# A minibinder against vesicle-fusing ATPase

The target was vesicle-fusing ATPase from the nasuta subgroup, possibly a single domain of it.

Target sequence: MVSEMVHRMRVIKCPSDEQSLTNKAIVNSADFTEEVKYVDISPGPGQHYKFALEKISDLPRGHVGFSLVQRKWAILSINQEIHVRPYRFDASADIITLVSFETDFLQKKTITQEPYDSDEMAKEFIMQFSGMALTVGQTLVFHFKDKKLLGLDVKTLEAIDPRTVGDGKEAKTRNVRFGRILGNTVVQFEKAENSVLNLQGRFT

Starting binder: MRKESKYYLKKYKGDLYYFLAEIDQDKSKASVLVVDVETDEKFSAFISYPKGKDVDIEASIEEIIKYWVNNKDEKSAEFVQ

Predicted starting complex, target first:
């Protein structure tokens, strides 16, 4: 049984660069039961942001770690107290079939002319992030191989339209604001406007 | 030649499975990536169909999932229709 208790938690920085690269909210494993995989955070009235959890043993209890990129997207301040609620996606309605990212280097001064293969990036993205929660407008950090870090902005999300589902029949898709991805989610990368990223691969 | 991608959702013995099929009509073949929605475990099915006939993924779905459920340690298998 998933706990529905609302937690009041204090925002801190991610403890390490590795945890920042997970794109997850970092919590102490004692703060949530094993079955809680996602949370909805509320920094204030009407504000809701969804994250997958990364649970570790050495984060202070009652604290939640976010990277700088996550704090910018969710408008969080260090030491801010926020509400954190366990969240469950609808298994038939919130499964992302396709995500499209606008892609650029994460840092303005950290660039390369080296080519980035978008087909290989899609495979690596799924390998790193299958099961992630995504929201249109969210920014992610993506480390592809040993190359310079990328910032990914979620441009579009498509999900199966639950009104069109027949058992074992071809399903139609619709645009959604948020959902979770699976191992067979289609991932597409587009170069952000004015980016110098050398992005190669199949035409979308 | 444009790649065709089709999506299917199948419930089997109480579990929900998500299918992404990529179809090559010219070669009468399909590649199907199946995911168990709860566990995110994956299985790849490579299917050959009779030449000169349309590829019919819907006709193959139950055979694929029955195979995988009985062979959960396998990552992939080939099927001939």
């Amino acid at each position: 049984m998933v706990s529905e208790m609302v937690h009041r938690m204090r925002v801190i920085k991610c403890p390490s660069d590795e945890q920042s690269l997970t794109n997850k909210a970092i919590v102490n494993s004692a703060d949530f039961t094993e079955e809680v995989k996602y949370v909805d955070i509320s920094p204030g009235p009407g504000q809701h942001y969804k994250f997958a959890l990364e649970k570790i043993s050495d984060l202070p209890r009652g604290h939640v770690g976010f990277s700088l990129v996550q704090r910018k997207w969710a408008i969080l301040s260090i030491n801010q107290e926020i509400h954190v609620r366990p969240y469950r996606f609808d298994a038939s309605a919130d499964i992302i079939t396709l995500v499209s990212f606008e892609t650029d280097f994460l840092q303005k001064k950290t660039i390369t002319q080296e080519p980035y293969d978008s087909d290989e990036m899609a495979k690596e993205f799924i390998m790193q992030f299958s099961g992630m929660a995504l929201t249109v407008g969210q920014t992610l950090v993506f480390h592809f191989k040993d190359k310079k870090l990328l910032g990914l902005d979620v441009k579009t999300l498509e999900a199966i339209d639950p009104r069109t589902v027949g058992d074992g029949k071809e399903a139609k898709t619709r645009n959604v604001r948020f959902g979770r991805i699976l191992g067979n989610t289609v991932v597409q990368f587009e170069k952000a406007e004015n980016s110098v990223l050398n992005l190669q691969g199949r035409f979308t | 030649m444009r790649k065709e991608s089709k999506y299917y959702l199948k419930k089997y013995k109480g579990d929900l499975y998500y299918f992404l099929a990529e179809i090559d009509q010219d070669k009468s073949k399909a590649s199907v990536l199946v995911v168990d929605v709860e566990t995110d475990e994956k299985f790849s099915a490579f299917i050959s169909y009779p030449k000169g006939k349309d590829v019919d993924i819907e006709a193959s779905i139950e055979e694929i999932i029955k195979y995988w459920v009985n062979n959960k340690d396998e990552k992939s298998a080939e099927f001939v229709q």

All structures and effects described here were computed, and none was confirmed by experiment.

## The binder's second strand

The first mutant carried E22N, at a binder position that had no steady contact with the target. It was predicted to be a stronger hit than the starting design and became the running best. N22 made no steady contact either, and binder Y18 lost its packing against target I160 and L182, so the contacts did not explain the gain.

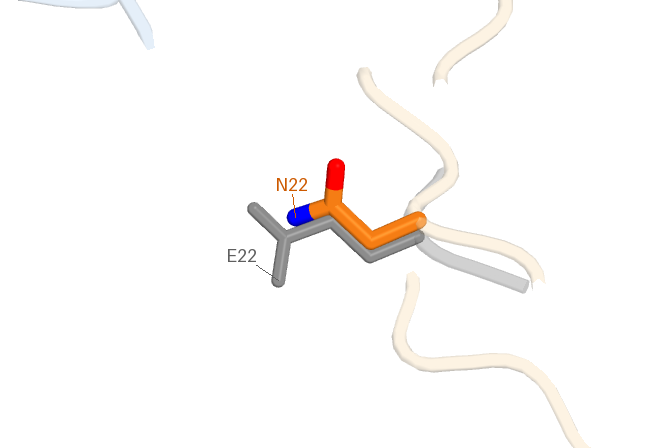
E22N, with the old side chain in gray and the new in orange; target residues, blue in these close-ups, are too distant to appear here. In every panel, a dashed line is a polar contact in that particular model; some don't hold up in repeat predictions, and the text doesn't count them.

Y18F removed the hydroxyl from a binder ring that lay against target I95, T97 and N184, in a residue whose backbone hydrogen-bonded to N184. Compared with the running best, the mutant was computed to be about equivalent, and Y18 stayed. F18 kept all these contacts and added I160, suggesting that the hydroxyl mattered little in this pose.

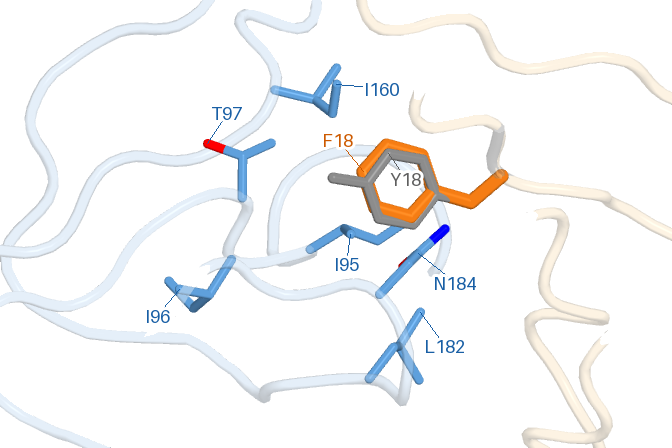
Y18F among target I95, T97, I160, L182 and N184.

## The helix and strands facing target loops

E58I replaced a glutamate in the binder's helix that packed against target K169, formed a salt bridge with it and hydrogen-bonded to the backbone of target E170. The mutant was expected to bind far less avidly than the running best. I58 touched only target G168, while binder L9 lost its backbone hydrogen bond to G168 and binder K10 its packing on target D167 and G168. The carboxylate probably helped hold this target loop against the binder's first strand.

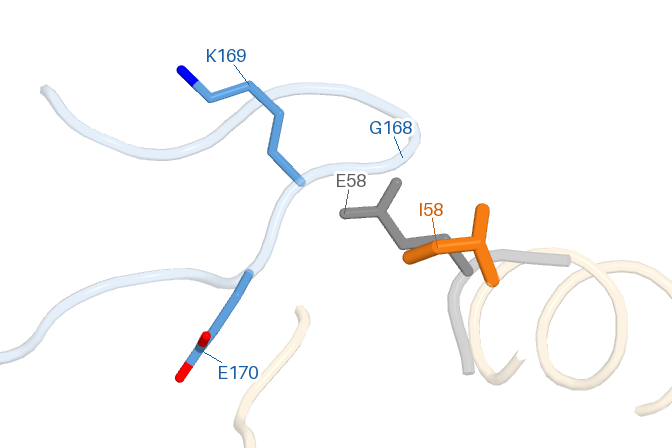
E58I beside target G168, K169 and E170.

V34F enlarged a residue in the binder's third strand that only grazed target N184. What followed for predicted binding was a large impairment. F34 still hardly reached N184, but contacts moved elsewhere: binder Y7 left target T173 for N184 and gained a hydrogen bond to target T97, while binder L9 lost target S92 and binder Y18 its packing on N184. The bulky ring may have acted indirectly, by disturbing the binder's own packing.

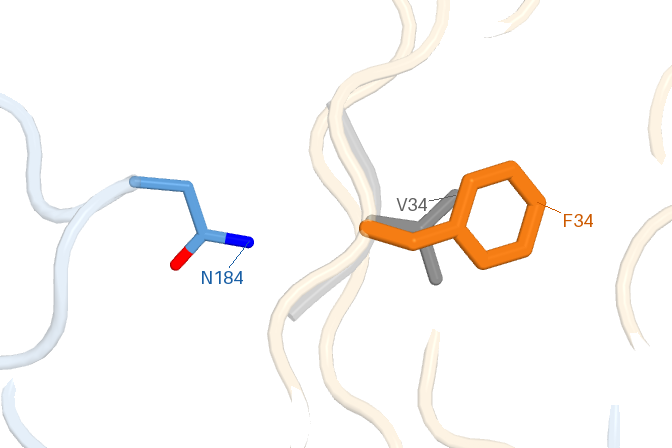
V34F near target N184.

K6I replaced a lysine in the binder's first strand that lay against target E170 and formed a salt bridge with it. The predicted effect was much weaker binding. The mutant could not be placed on the target with confidence, so its contacts were unknown. Losing the charge pair was a plausible cause.

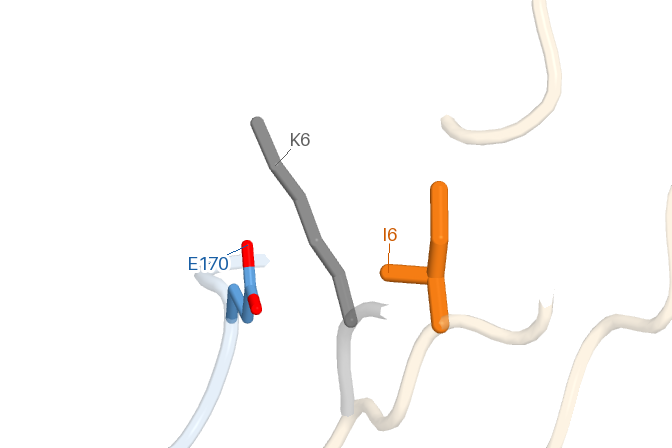
K6I near target E170.

Y18N put a small amide in place of the binder ring that rested on target I95, T97 and N184. This mutant was a weaker predicted hit than the running best. N18 kept the backbone hydrogen bond to N184 but none of the packing, and binder V37 lost target L182. Since phenylalanine had been tolerated, the position seemed to need a large, mostly nonpolar surface.

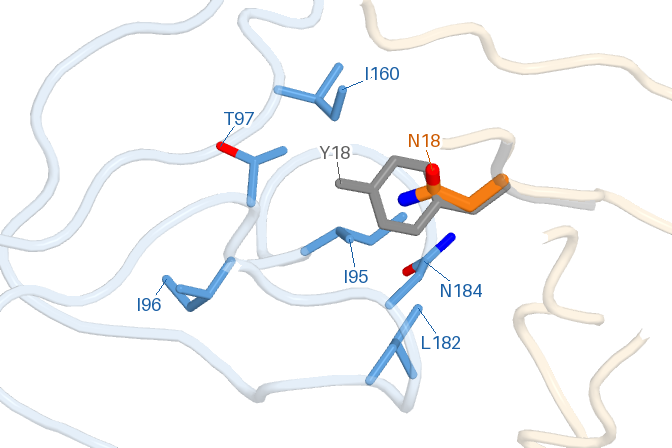
Y18N among target I95, T97, I160, L182 and N184.

E58Q preserved the shape but removed the charge of the binder glutamate that engaged target K169 and the E170 backbone. Against the running best, its computed binding was worse. Q58 packed on target G168 and K169, without the salt bridge or the hydrogen bond. Both swaps at this position pointed to the value of the negative charge, and glutamine's retained contact with K169 may explain why it cost less than isoleucine.

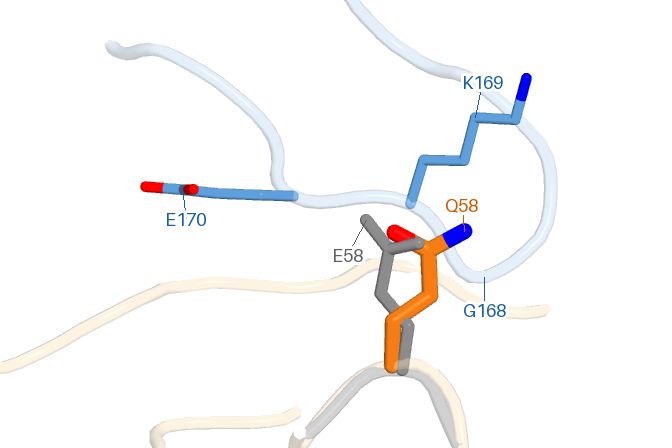
E58Q beside target G168, K169 and E170.

K10I exchanged a binder lysine that packed on target D167 and G168 and formed a salt bridge with D167. The mutant was predicted to bind less avidly than the running best. I10 merely brushed G168, and the backbone hydrogen bonds from binder L9 to G168 and binder K11 to D167 disappeared. The charge pair probably supported these neighboring bonds.

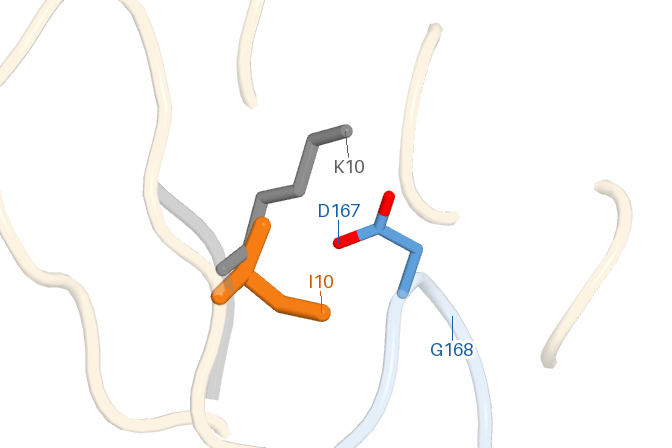
K10I beside target D167 and G168.

Y8M substituted a flexible chain for a binder ring that lay across target K169 and E170. The modelled consequence was a severe impairment of binding. M8 touched only K169, and binder K10 lost its packing on target D167. Binder E58 lost its salt bridge to K169 and came close to the like-charged target E170. The ring may have served as a shelf that kept the loop's charges lined up with their partners.

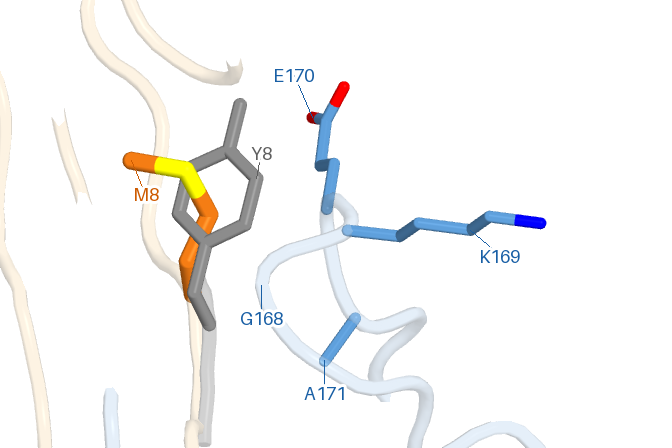
Y8M against target G168, K169, E170 and A171.

## Across the binder's sheet

D40M replaced an aspartate in the binder's fourth strand that hydrogen-bonded to target S130 and the G183 backbone and packed on target L182. The expected effect was that binding became far weaker. M40 retained only the L182 contact. Binder Y18 regained target I160 and L182, but nonpolar packing apparently could not make up for the lost hydrogen bonds.

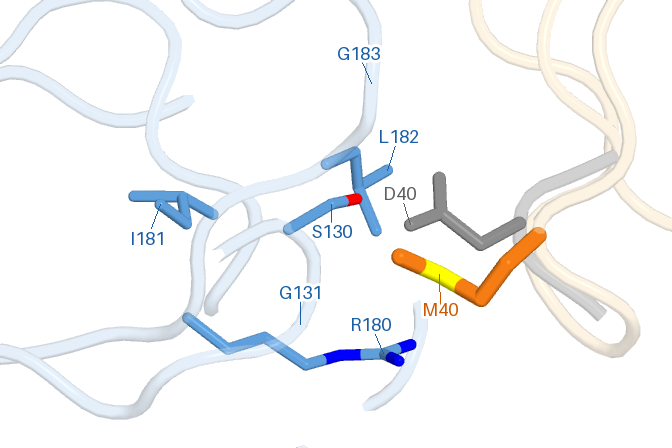
D40M near target S130, R180, L182 and G183.

S5A removed a hydroxyl from the binder's first strand, at a position with no lasting target contact. The mutant was predicted to be a far weaker hit than the running best. A5 made no steady contact either, and binder Y18 gained packing on target I160 and L182. These contacts did not account for the loss.

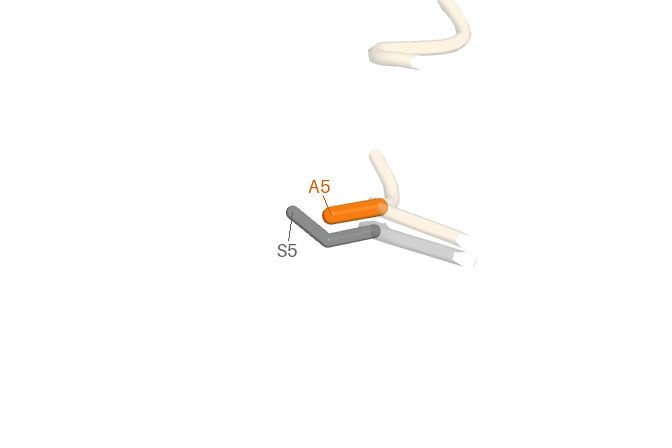
S5A, with no target residue near enough to be drawn.

V35I added one carbon to a residue in the binder's third strand that sat against target L182, G183 and N184. Relative to the running best, computed binding was far worse. I35 touched the same residues, but binder Y18 lost its backbone hydrogen bond to N184 and binder D40 its packing on L182. In so snug a site, the extra bulk may have pushed neighboring contacts apart.

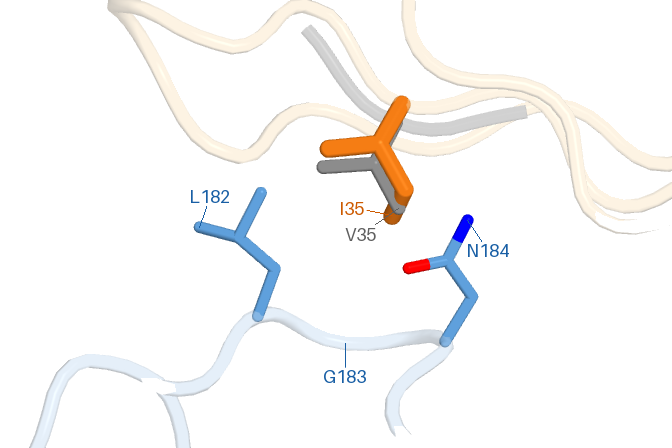
V35I against target L182, G183 and N184.

## The binder's first strand

L9V shortened a binder side chain that packed on target S92 and V165, in a residue joined to target G168 by a hydrogen bond between backbones. The mutant was expected to bind more avidly than the running best and took its place, with N22 retained. V9 kept the backbone bond and packed on target I160 instead. Binder Y7 left target T173 and gained hydrogen bonds to the backbones of target T97 and N184, while binder Y18 gained one to that of target A91. A smaller side chain may have let the strands settle more comfortably.

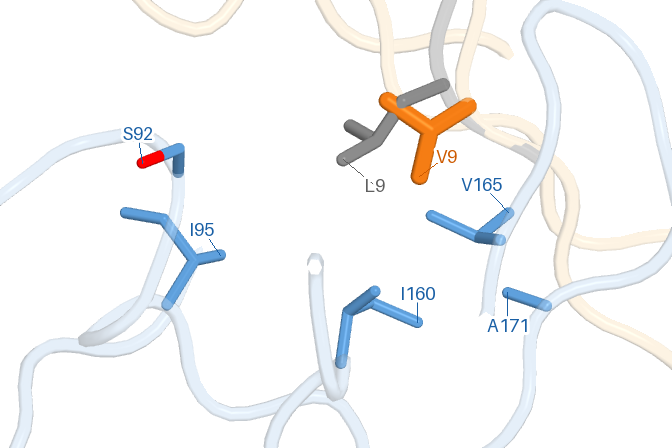
L9V among target S92, I95, I160, V165 and A171.

V9G removed the binder side chain that now touched target I160 and flanked the backbone bond to G168. What followed was a predicted enhancement of binding, and this mutant became the running best. G9 kept the backbone bond as the pose shifted. Binder Y18 packed on target S92 and hydrogen-bonded to its backbone, Y7 traded its recently gained hydrogen bonds for packing on target T173, and binder K6 lost its salt bridge. Valine and glycine together suggested that position 9 contributed through its backbone and that bulk there was a hindrance.

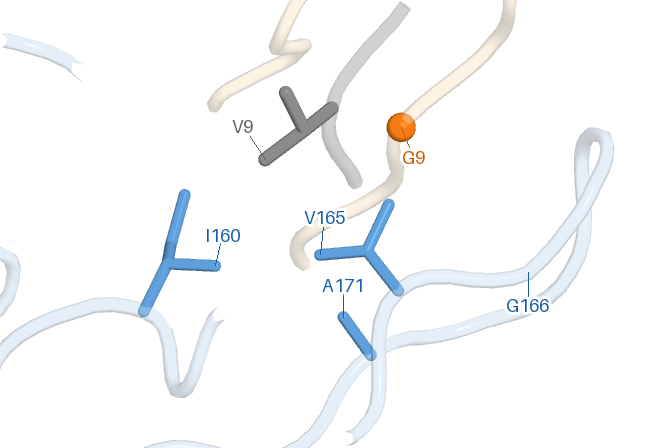
V9G near target I160, V165, G166 and A171.

Y7H placed a smaller, more polar ring at a binder position that packed on target T97, I160 and T173 and bonded, backbone to backbone, with target A171. Its predicted effect was far weaker binding. H7 kept T97 and the A171 bond but lost I160 and T173, and the pose moved. Binder G9 and K11 formed new backbone bonds to the target's G166–D167 stretch, but binder K10 lost its salt bridge and Y18 its hydrogen bond to S92. Histidine was probably too small to span the patch that tyrosine had covered.

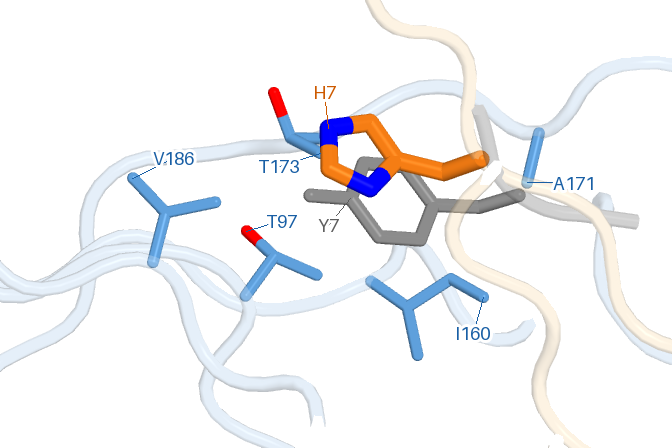
Y7H among target T97, I160, A171, T173 and V186.

## What the target asks of a binder

The best design carried E22N and L9G, the latter reached through valine. It was predicted to bind far better than the start, with a confidently modelled interface.

Final binder: MRKESKYYGKKYKGDLYYFLANIDQDKSKASVLVVDVETDEKFSAFISYPKGKDVDIEASIEEIIKYWVNNKDEKSAEFVQ

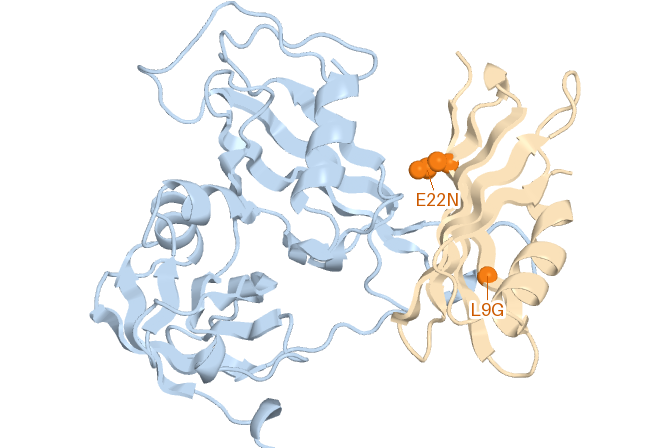
The final complex, with the target in pale blue, the binder in pale orange and the side chains that differ from the start as orange spheres.

The predictions favored a binder strand laid along target D167–A171, with backbone hydrogen bonds from Y7 and G9 and minimal bulk at position 9. Around it they favored complementary charges, with binder K10 facing target D167, E58 facing K169 and K6 beside E170, although that last pair ended without a salt bridge.

They also favored aromatic rings: binder Y7 over target T97, I160 and T173, Y8 across K169 and E170, and Y18, which finally lay on S92, I160 and V165. Phenylalanine served equally at position 18, but was tried only before the tyrosine gained its hydrogen bond to S92.

Near target R180–N184, the preferred binder residues were D40, which ended in a salt bridge with R180, and N22, which in the final pose hydrogen-bonded to the N184 backbone. The predictions argued against neutralizing the tested charges, replacing rings with smaller or flexible side chains, enlarging binder V34 or V35, and assuming that a residue without target contacts, such as binder S5, is free to change.